Target: SpoIIAA-like protein from Mariprofundus.

Target sequence: MPAKHDIDNAKKLILTIWRGEASDNELIAAMTRYQQEIRCIRDYQLYNELLDFSHTTKFDLTTKGIKEIGKIAQQSDRPDVQTKVAIVVNSALSFGLSEMYISYRNLLPNSNKELKAFKKRTEALDWLTHTDDTNNS

Starting nanobody sequence: EVQLVESGGGLVQPGGSLRLSCAASDYISSFWYMGWYRQAPGKGREFVAAIYADGKTNYADSVKGRFTISRDNSKNTVYLQMNSLRAEDTAVYYCAADYLYSPGDAYWGQGTQVTVSS

A model of the two together, with the target as the first chain:
């Protein structure tokens, strides 16, 4: 499944738009390639991620596929750094699959990423750029 | 091999209620995922509700506020309470479960028919 990456170094953000069909094998291959590609970014493990699936035409994922995808995605984790991953989807099916993935990742040992699903890209971007230390006034 | 057996389906009028049960042959505390799916004639299988090992739940938008998933570990059973039933809820309902560390696919029950008709 095709992907396009935009890197915002000022905001420490990797934005990825995914297209095509998201079956187990397609997404496993795509996530493997994604992990290889983001390693070319200096300090990539400090970046937050937006994964936009709103242009994906079909979802056909199993719990087996979700578990394999989660293990692949864990390769970019750092124990001493917490980053955010926003998953943008636009259907009830894809939202449920995103929540399944998030629940799996939270059960793995050494999970250090905060994951959240959104139906709107603007809400995801707001969440990714929010900090607790930001001015309260 | 884990066996899942659904029960509690039947014929109900619109606005009525049913409770589906999914009895497991193993401890349900061993599953990271248990879910309900449904398939209407001529349609693909669609997600209905899930419960995860941490107690978190998730629902399809079409059933939010009307359906509730729950579990009883002492009975090795997951329930789907279906309220305010509509004609579009008519389908065969399937239970699914998966182990956290299993390399294989999820386990599926054989399904129970729910029919909402006046």
């Amino acid at each position: 499944m095709p992907a396009k990456h935009d890197i915002d170094n000022a905001k420490k953000l990797i934005l990825t738009i995914w297209r095509g069909e998201a079956s187990d094998n397609e997404l496993i291959a795509a996530m493997t390639r994604y992990q290889q590609e983001i390693r070319c970014i200096r300090d990539y493990q400090l970046y937050n991620e937006l994964l936009d699936f709103s242009h994906t035409t079909k979802f056909d994922l199993t719990t087996k596929g979700i578990k394999e995808i989660g293990k692949i995605a864990q390769q970019s984790d750092r124990p001493d750094v917490q980053t955010k991953v926003a998953i943008v989807v636009n259907s009830a099916l894809s939202f449920g699959l995103s929540e399944m993935y998030i629940s799996y990742r939270n059960l793995l040992p050494n999970s250090n990423k905060e994951l959240k699903a959104f139906k709107k890209r603007t809400e995801a971007l707001d969440w990714l750029t929010h900090t607790d230390d930001t001015n309260n006034s | 091999e884990v066996q899942l057996v659904e029960s509690g389906g039947g014929l109900v009028q619109p606005g009525g209620s049913l409770r589906l049960s999914c009895a497991a042959s193993d401890y349900i505390s061993s599953f990271w995922y248990m879910g309900w799916y449904r398939q209407a004639p001529g349609k693909g299988r669609e997600f209905v509700a899930a419960i995860y090992a941490d107690g978190k739940t998730n629902y399809a938008d079409s059933v939010k506020g009307r359906f509730t998933i729950s579990r009883d570990n002492s009975k090795n059973t997951v329930y789907l309470q279906m309220n305010s039933l509509r004609a579009e809820d008519t389908a065969v309902y399937y239970c699914a479960a998966d182990y956290l560390y299993s390399p294989g696919d999820a386990y599926w029950g054989q399904g129970t028919q729910v029919t909402v008709s006046s």

All structures and effects described here were predicted computationally and have not been verified by experiment.

The first mutant was W32->Q/A53->S. In the nanobody's CDR1, W32 lay against target T63, K67, M100, Y104 and L107, while A53 in CDR2 touched target L107. The prediction suggested poorer binding to the target. No reliable pose emerged. Losing the broad indole surface was a plausible cause, but the two mutations were not tested separately.

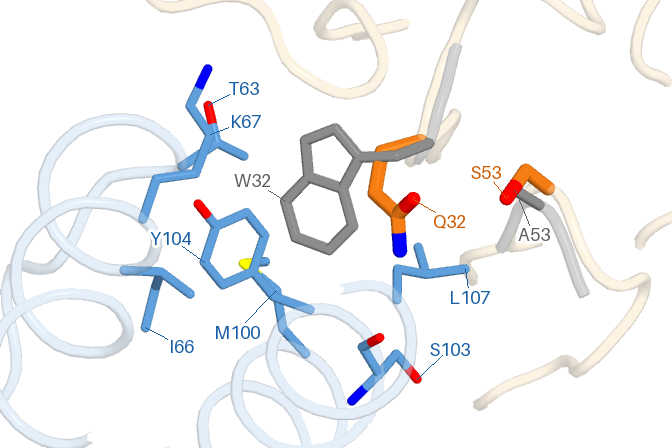
W32->Q/A53->S overlaid on the parent pose, with old side chains gray, new ones orange and target residues, including T63, K67, M100, Y104 and L107, blue. Each close-up shows one of several predicted models, with close polar atoms joined by dashes; some don't hold up in repeat predictions, and the text doesn't count them.

Y33->Q changed a CDR1 tyrosine that rested on target T63 and M100. It was flagged for a possible affinity loss. The mutant could not be placed with confidence, perhaps because a polar amide was a poor partner for the target's methionine.

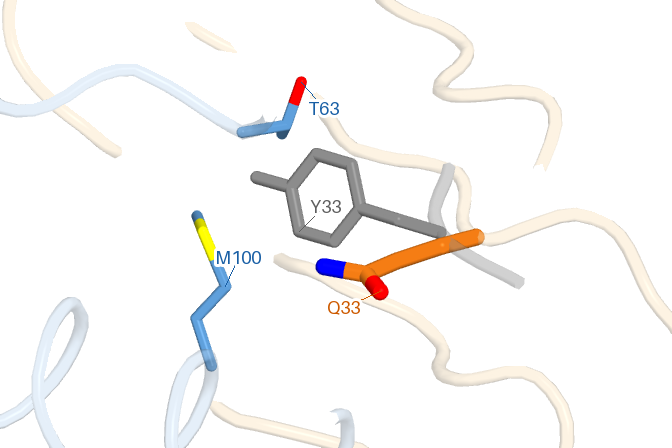
Y33->Q overlaid on the parent pose beside target T63 and M100.

D98->W replaced a CDR3 aspartate that touched and hydrogen-bonded to target T63 and formed a salt bridge with target K67. Predicted binding strength was lower than for the parent sequence. The new contacts were uncertain, but a bulky, neutral tryptophan could not have kept the charge pairing, which likely contributed.

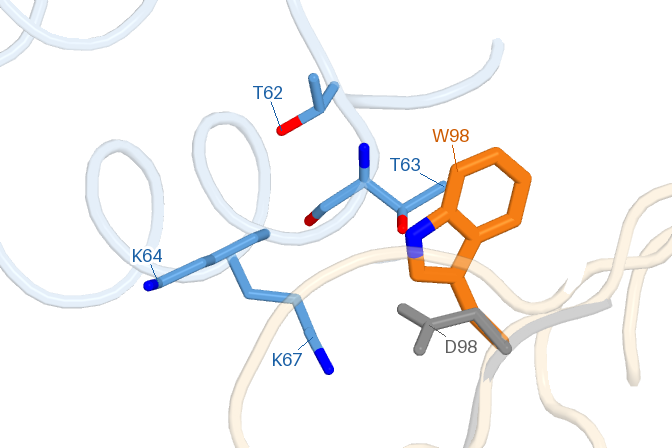
D98->W overlaid on the parent pose near target T62, T63, K64 and K67.

D54->N altered a CDR2 residue with no consistent target contact. Modelling suggested better binding, and this mutant became the parent sequence. N54 made no consistent contact either, so the contacts did not explain the gain, although removing a negative charge may have mattered.

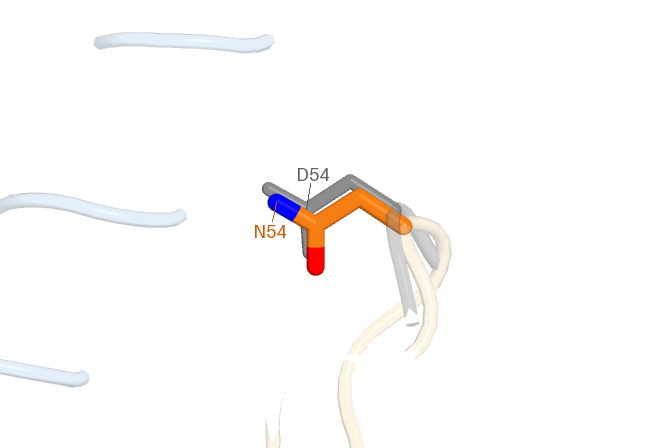
D54->N, with no target residue near enough to be drawn.

Y52->Q/L100->Y changed two loops. Y52 in CDR2 lay against target M100 and S103 and hydrogen-bonded to the M100 backbone, while L100 in CDR3 met target Y104 and L107. The pair was flagged for a large predicted affinity loss. No dependable pose was found. Either the lost ring at 52 or the added bulk at 100 could have spoiled the fit.

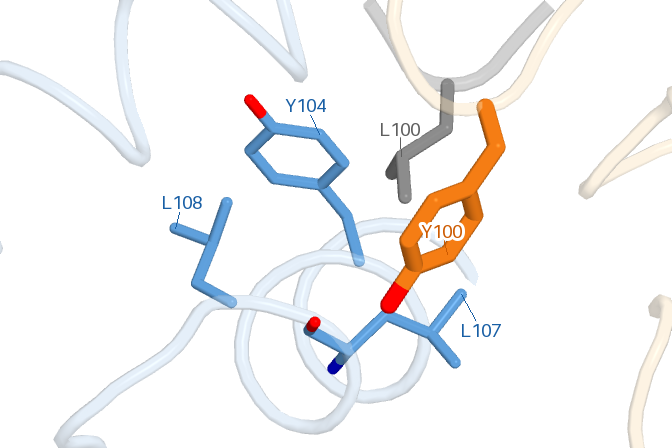
L100->Y overlaid on the parent pose near target Y104, L107 and L108.

L100->H changed only the CDR3 leucine that met target Y104 and L107. Modelled binding was far weaker than for the parent sequence. The complex was poorly defined, possibly because a flat, polar imidazole did not suit this hydrophobic patch.

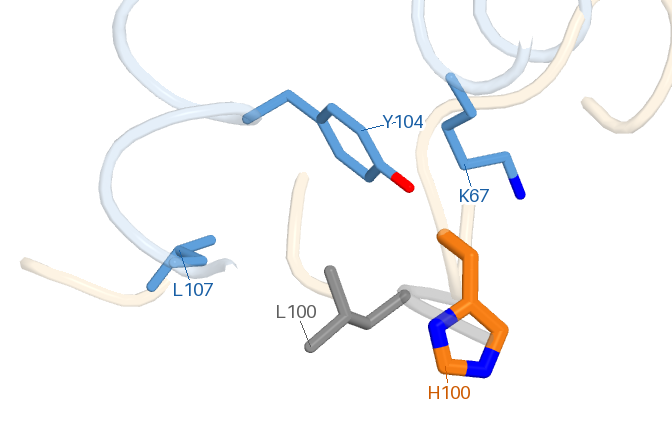
L100->H overlaid on the parent pose near target K67, Y104 and L107.

Y52->I put a branched aliphatic residue in place of the CDR2 ring on target M100 and S103. The calculation suggested much poorer binding. It gave no trustworthy contacts, and the result implied that hydrophobicity alone could not stand in for the tyrosine's shape and hydroxyl.

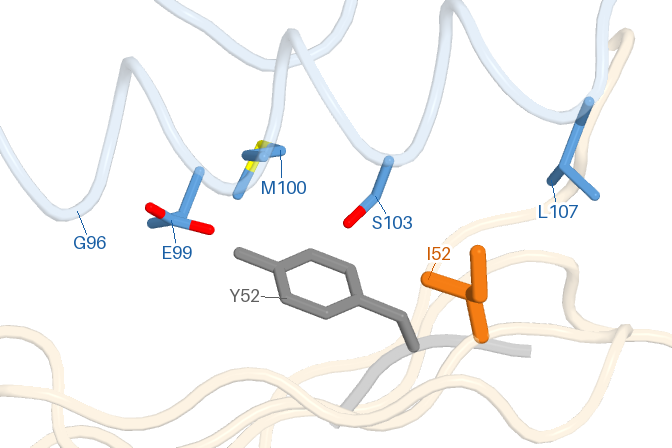
Y52->I with target G96, E99, M100, S103 and L107.

G104->K/D105->L changed two CDR3 residues at the rim of the interface. Both grazed target K64, and G104 also grazed target K67. The prediction flagged a possible steep drop in affinity. The nanobody had no convincing placement. A new lysine near two target lysines may have been repelled, or the loop may have needed its glycine or aspartate to hold its shape.

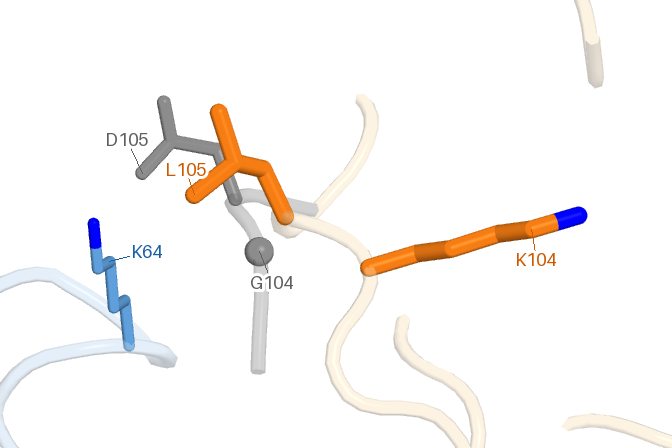
G104->K/D105->L beside target K64.

L100->A shortened the nanobody leucine lying against target Y104 and L107. Computed binding strength fell far below that of the parent sequence. No reliable pose remained. Together with the histidine result, this suggested that the position needed both nonpolar character and enough reach.

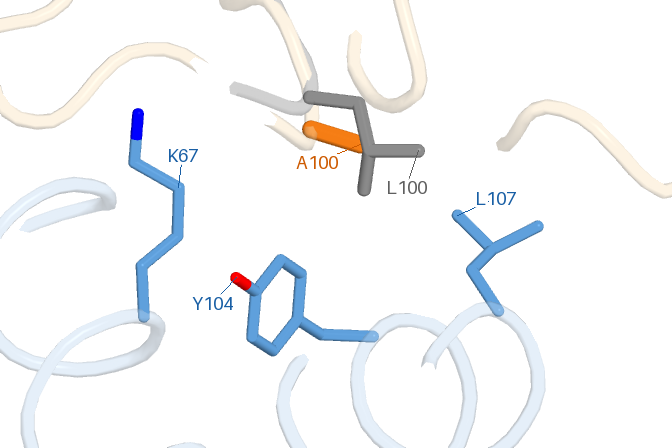
L100->A with target K67, Y104 and L107.

W32->Y/D105->P replaced the CDR1 tryptophan spanning target T63, K67, M100, Y104 and L107, along with the CDR3 aspartate that brushed target K64. Modelling suggested much poorer binding. The interface could not be assigned with confidence. The smaller ring may have covered too little surface, or proline may have distorted CDR3.

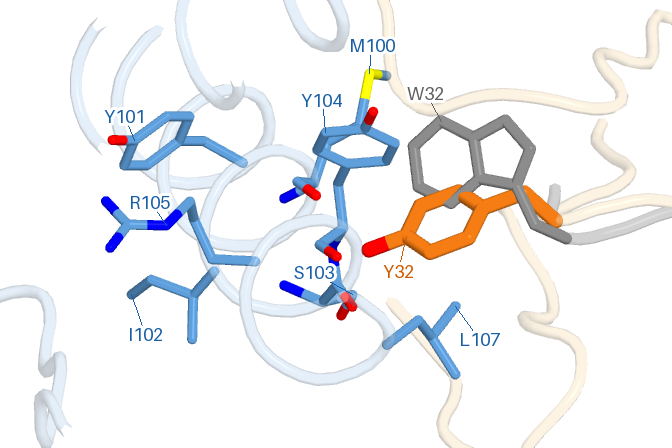
W32->Y overlaid on the parent pose, with target residues including M100, S103, Y104 and L107.

N58->Q lengthened a CDR2 side chain that only skimmed target G96 and E99 in the parent sequence. It was flagged for a possible affinity gain and was carried forward alongside D54->N. Q58 settled against target G96 and hydrogen-bonded to its backbone, while the nanobody's framework D61 lost contact with target A92. The extra methylene probably let the amide reach backbone left accessible by glycine's lack of a side chain.

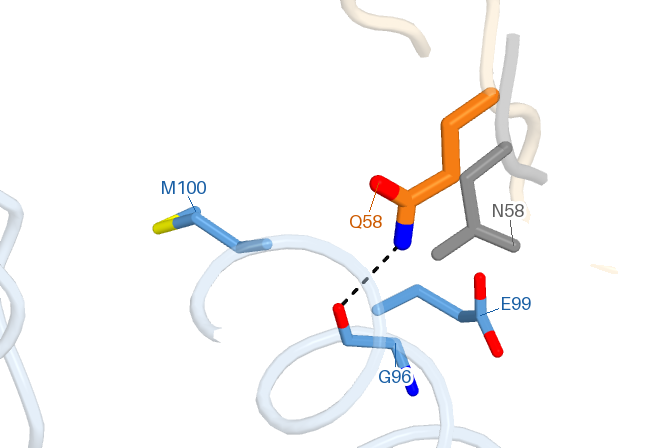
N58->Q with target G96, E99 and M100.

D98->E lengthened the CDR3 acid that sat against target T63 and K67, with a hydrogen bond to the first and a salt bridge to the second. Predicted binding was far weaker than for the parent sequence. There was no dependable pose. Because the charge was preserved, the exact placement of the carboxylate seemed to matter, consistent with the earlier loss on introducing tryptophan.

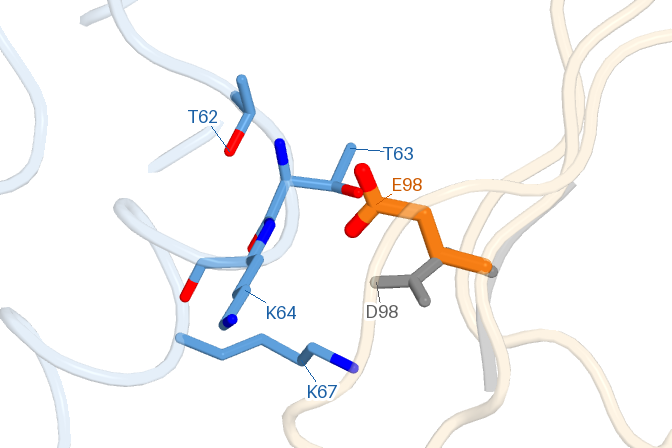
D98->E overlaid on the parent pose near target T62, T63, K64 and K67.

W32->F put a smaller aromatic at the CDR1 position touching target T63, K67, M100, Y104 and L107. The prediction pointed to much poorer binding. The new contacts were unresolved. This single mutation suggested that the full indole was needed, in line with both double mutants that had removed it.

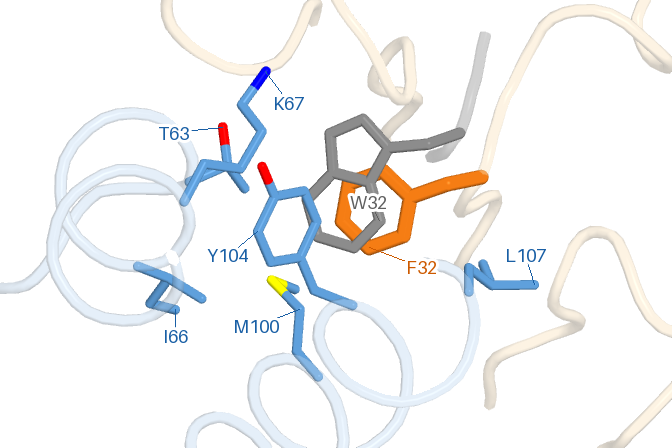
W32->F with target T63, I66, K67, M100, Y104 and L107.

Y52->H/S102->Y replaced the CDR2 tyrosine on target M100 and S103 and a CDR3 serine whose backbone hydrogen-bonded to target K67. The flag was for a possible large affinity loss. No clear binding mode emerged. Histidine may have been too small and polar at 52, or the bulk at 102 may have displaced the loop, and the two effects could not be separated.

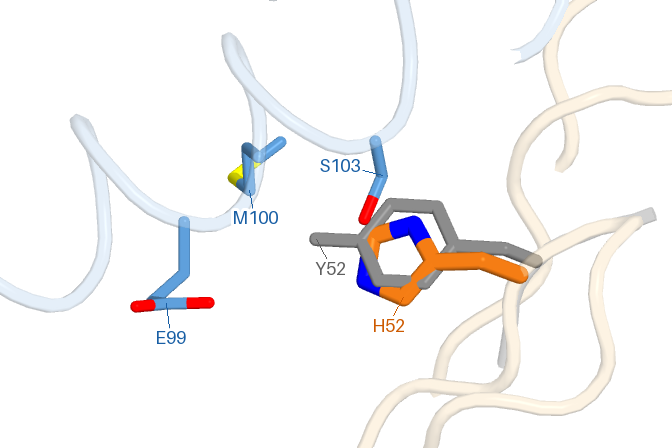
Y52->H with target E99, M100 and S103.

Y33->M/Y101->K changed two nanobody tyrosines: Y33 rested on target T63 and M100, and Y101 in CDR3 brushed target P109. Modelled binding strength was higher than for the parent sequence, and both mutations were kept. M33 held on to target M100 but not T63, and K101 had no consistent contact. Elsewhere in the nanobody, W32 gained contact with target I66, framework F47 met target M100, and the G104 backbone hydrogen-bonded to target K67, while D98 lost its packing against target T63. Unlike glutamine, methionine may have preserved a nonpolar surface while letting its neighbours settle, though neither mutation could be credited alone.

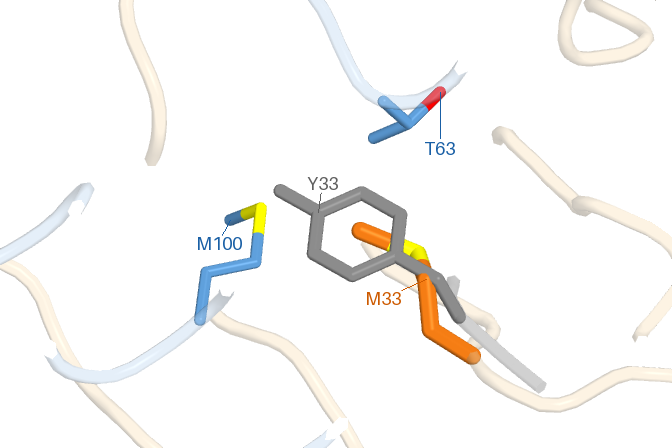
Y33->M with target T63 and M100.

Y52->I was tried again in the updated parent sequence, where the nanobody's tyrosine still lay on target M100 and S103. The calculation once more suggested much poorer binding. The pose was again uncertain, so the intervening mutations had apparently not relieved the need for this ring.

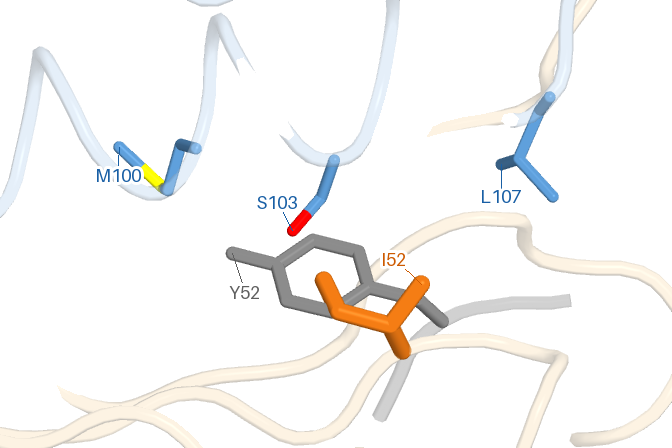
Y52->I with target M100, S103 and L107.

The best design overall carried Y33->M/D54->N/N58->Q/Y101->K. It was predicted to bind far better than the starting nanobody, with a confidently modelled interface.

Final sequence: EVQLVESGGGLVQPGGSLRLSCAASDYISSFWMMGWYRQAPGKGREFVAAIYANGKTQYADSVKGRFTISRDNSKNTVYLQMNSLRAEDTAVYYCAADYLKSPGDAYWGQGTQVTVSS

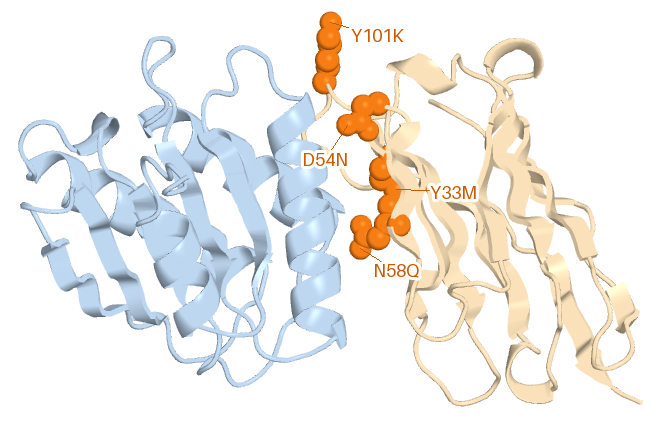
The final complex, with the target pale blue, the nanobody pale orange and the side chains that differ from the start as orange spheres.

The predictions favored a binder that covered the target's helical surface around M100, Y104 and L107 with closely fitting hydrophobic side chains. On the nanobody, that meant tryptophan at 32, tyrosine at 52 and leucine at 100, supported by M33 and F47 against target M100. They also favored a precise polar grip on target K67, made by a short aspartate at nanobody position 98, which also hydrogen-bonded to target T63, and by the backbones of nanobody Y99, S102 and G104. In CDR2, the preferred design had a glutamine at 58 reaching the target G96 backbone, K56 paired with target E99, and A53 and a neutral N54 against target L107.

The changes to avoid, by these predictions, were smaller rings at nanobody position 32, glutamine at 33, isoleucine at 52, larger residues at 98 even with the same charge, and small or polar residues at 100. Mutations at 102, 104 and 105 also warranted caution, although they were only tested in pairs.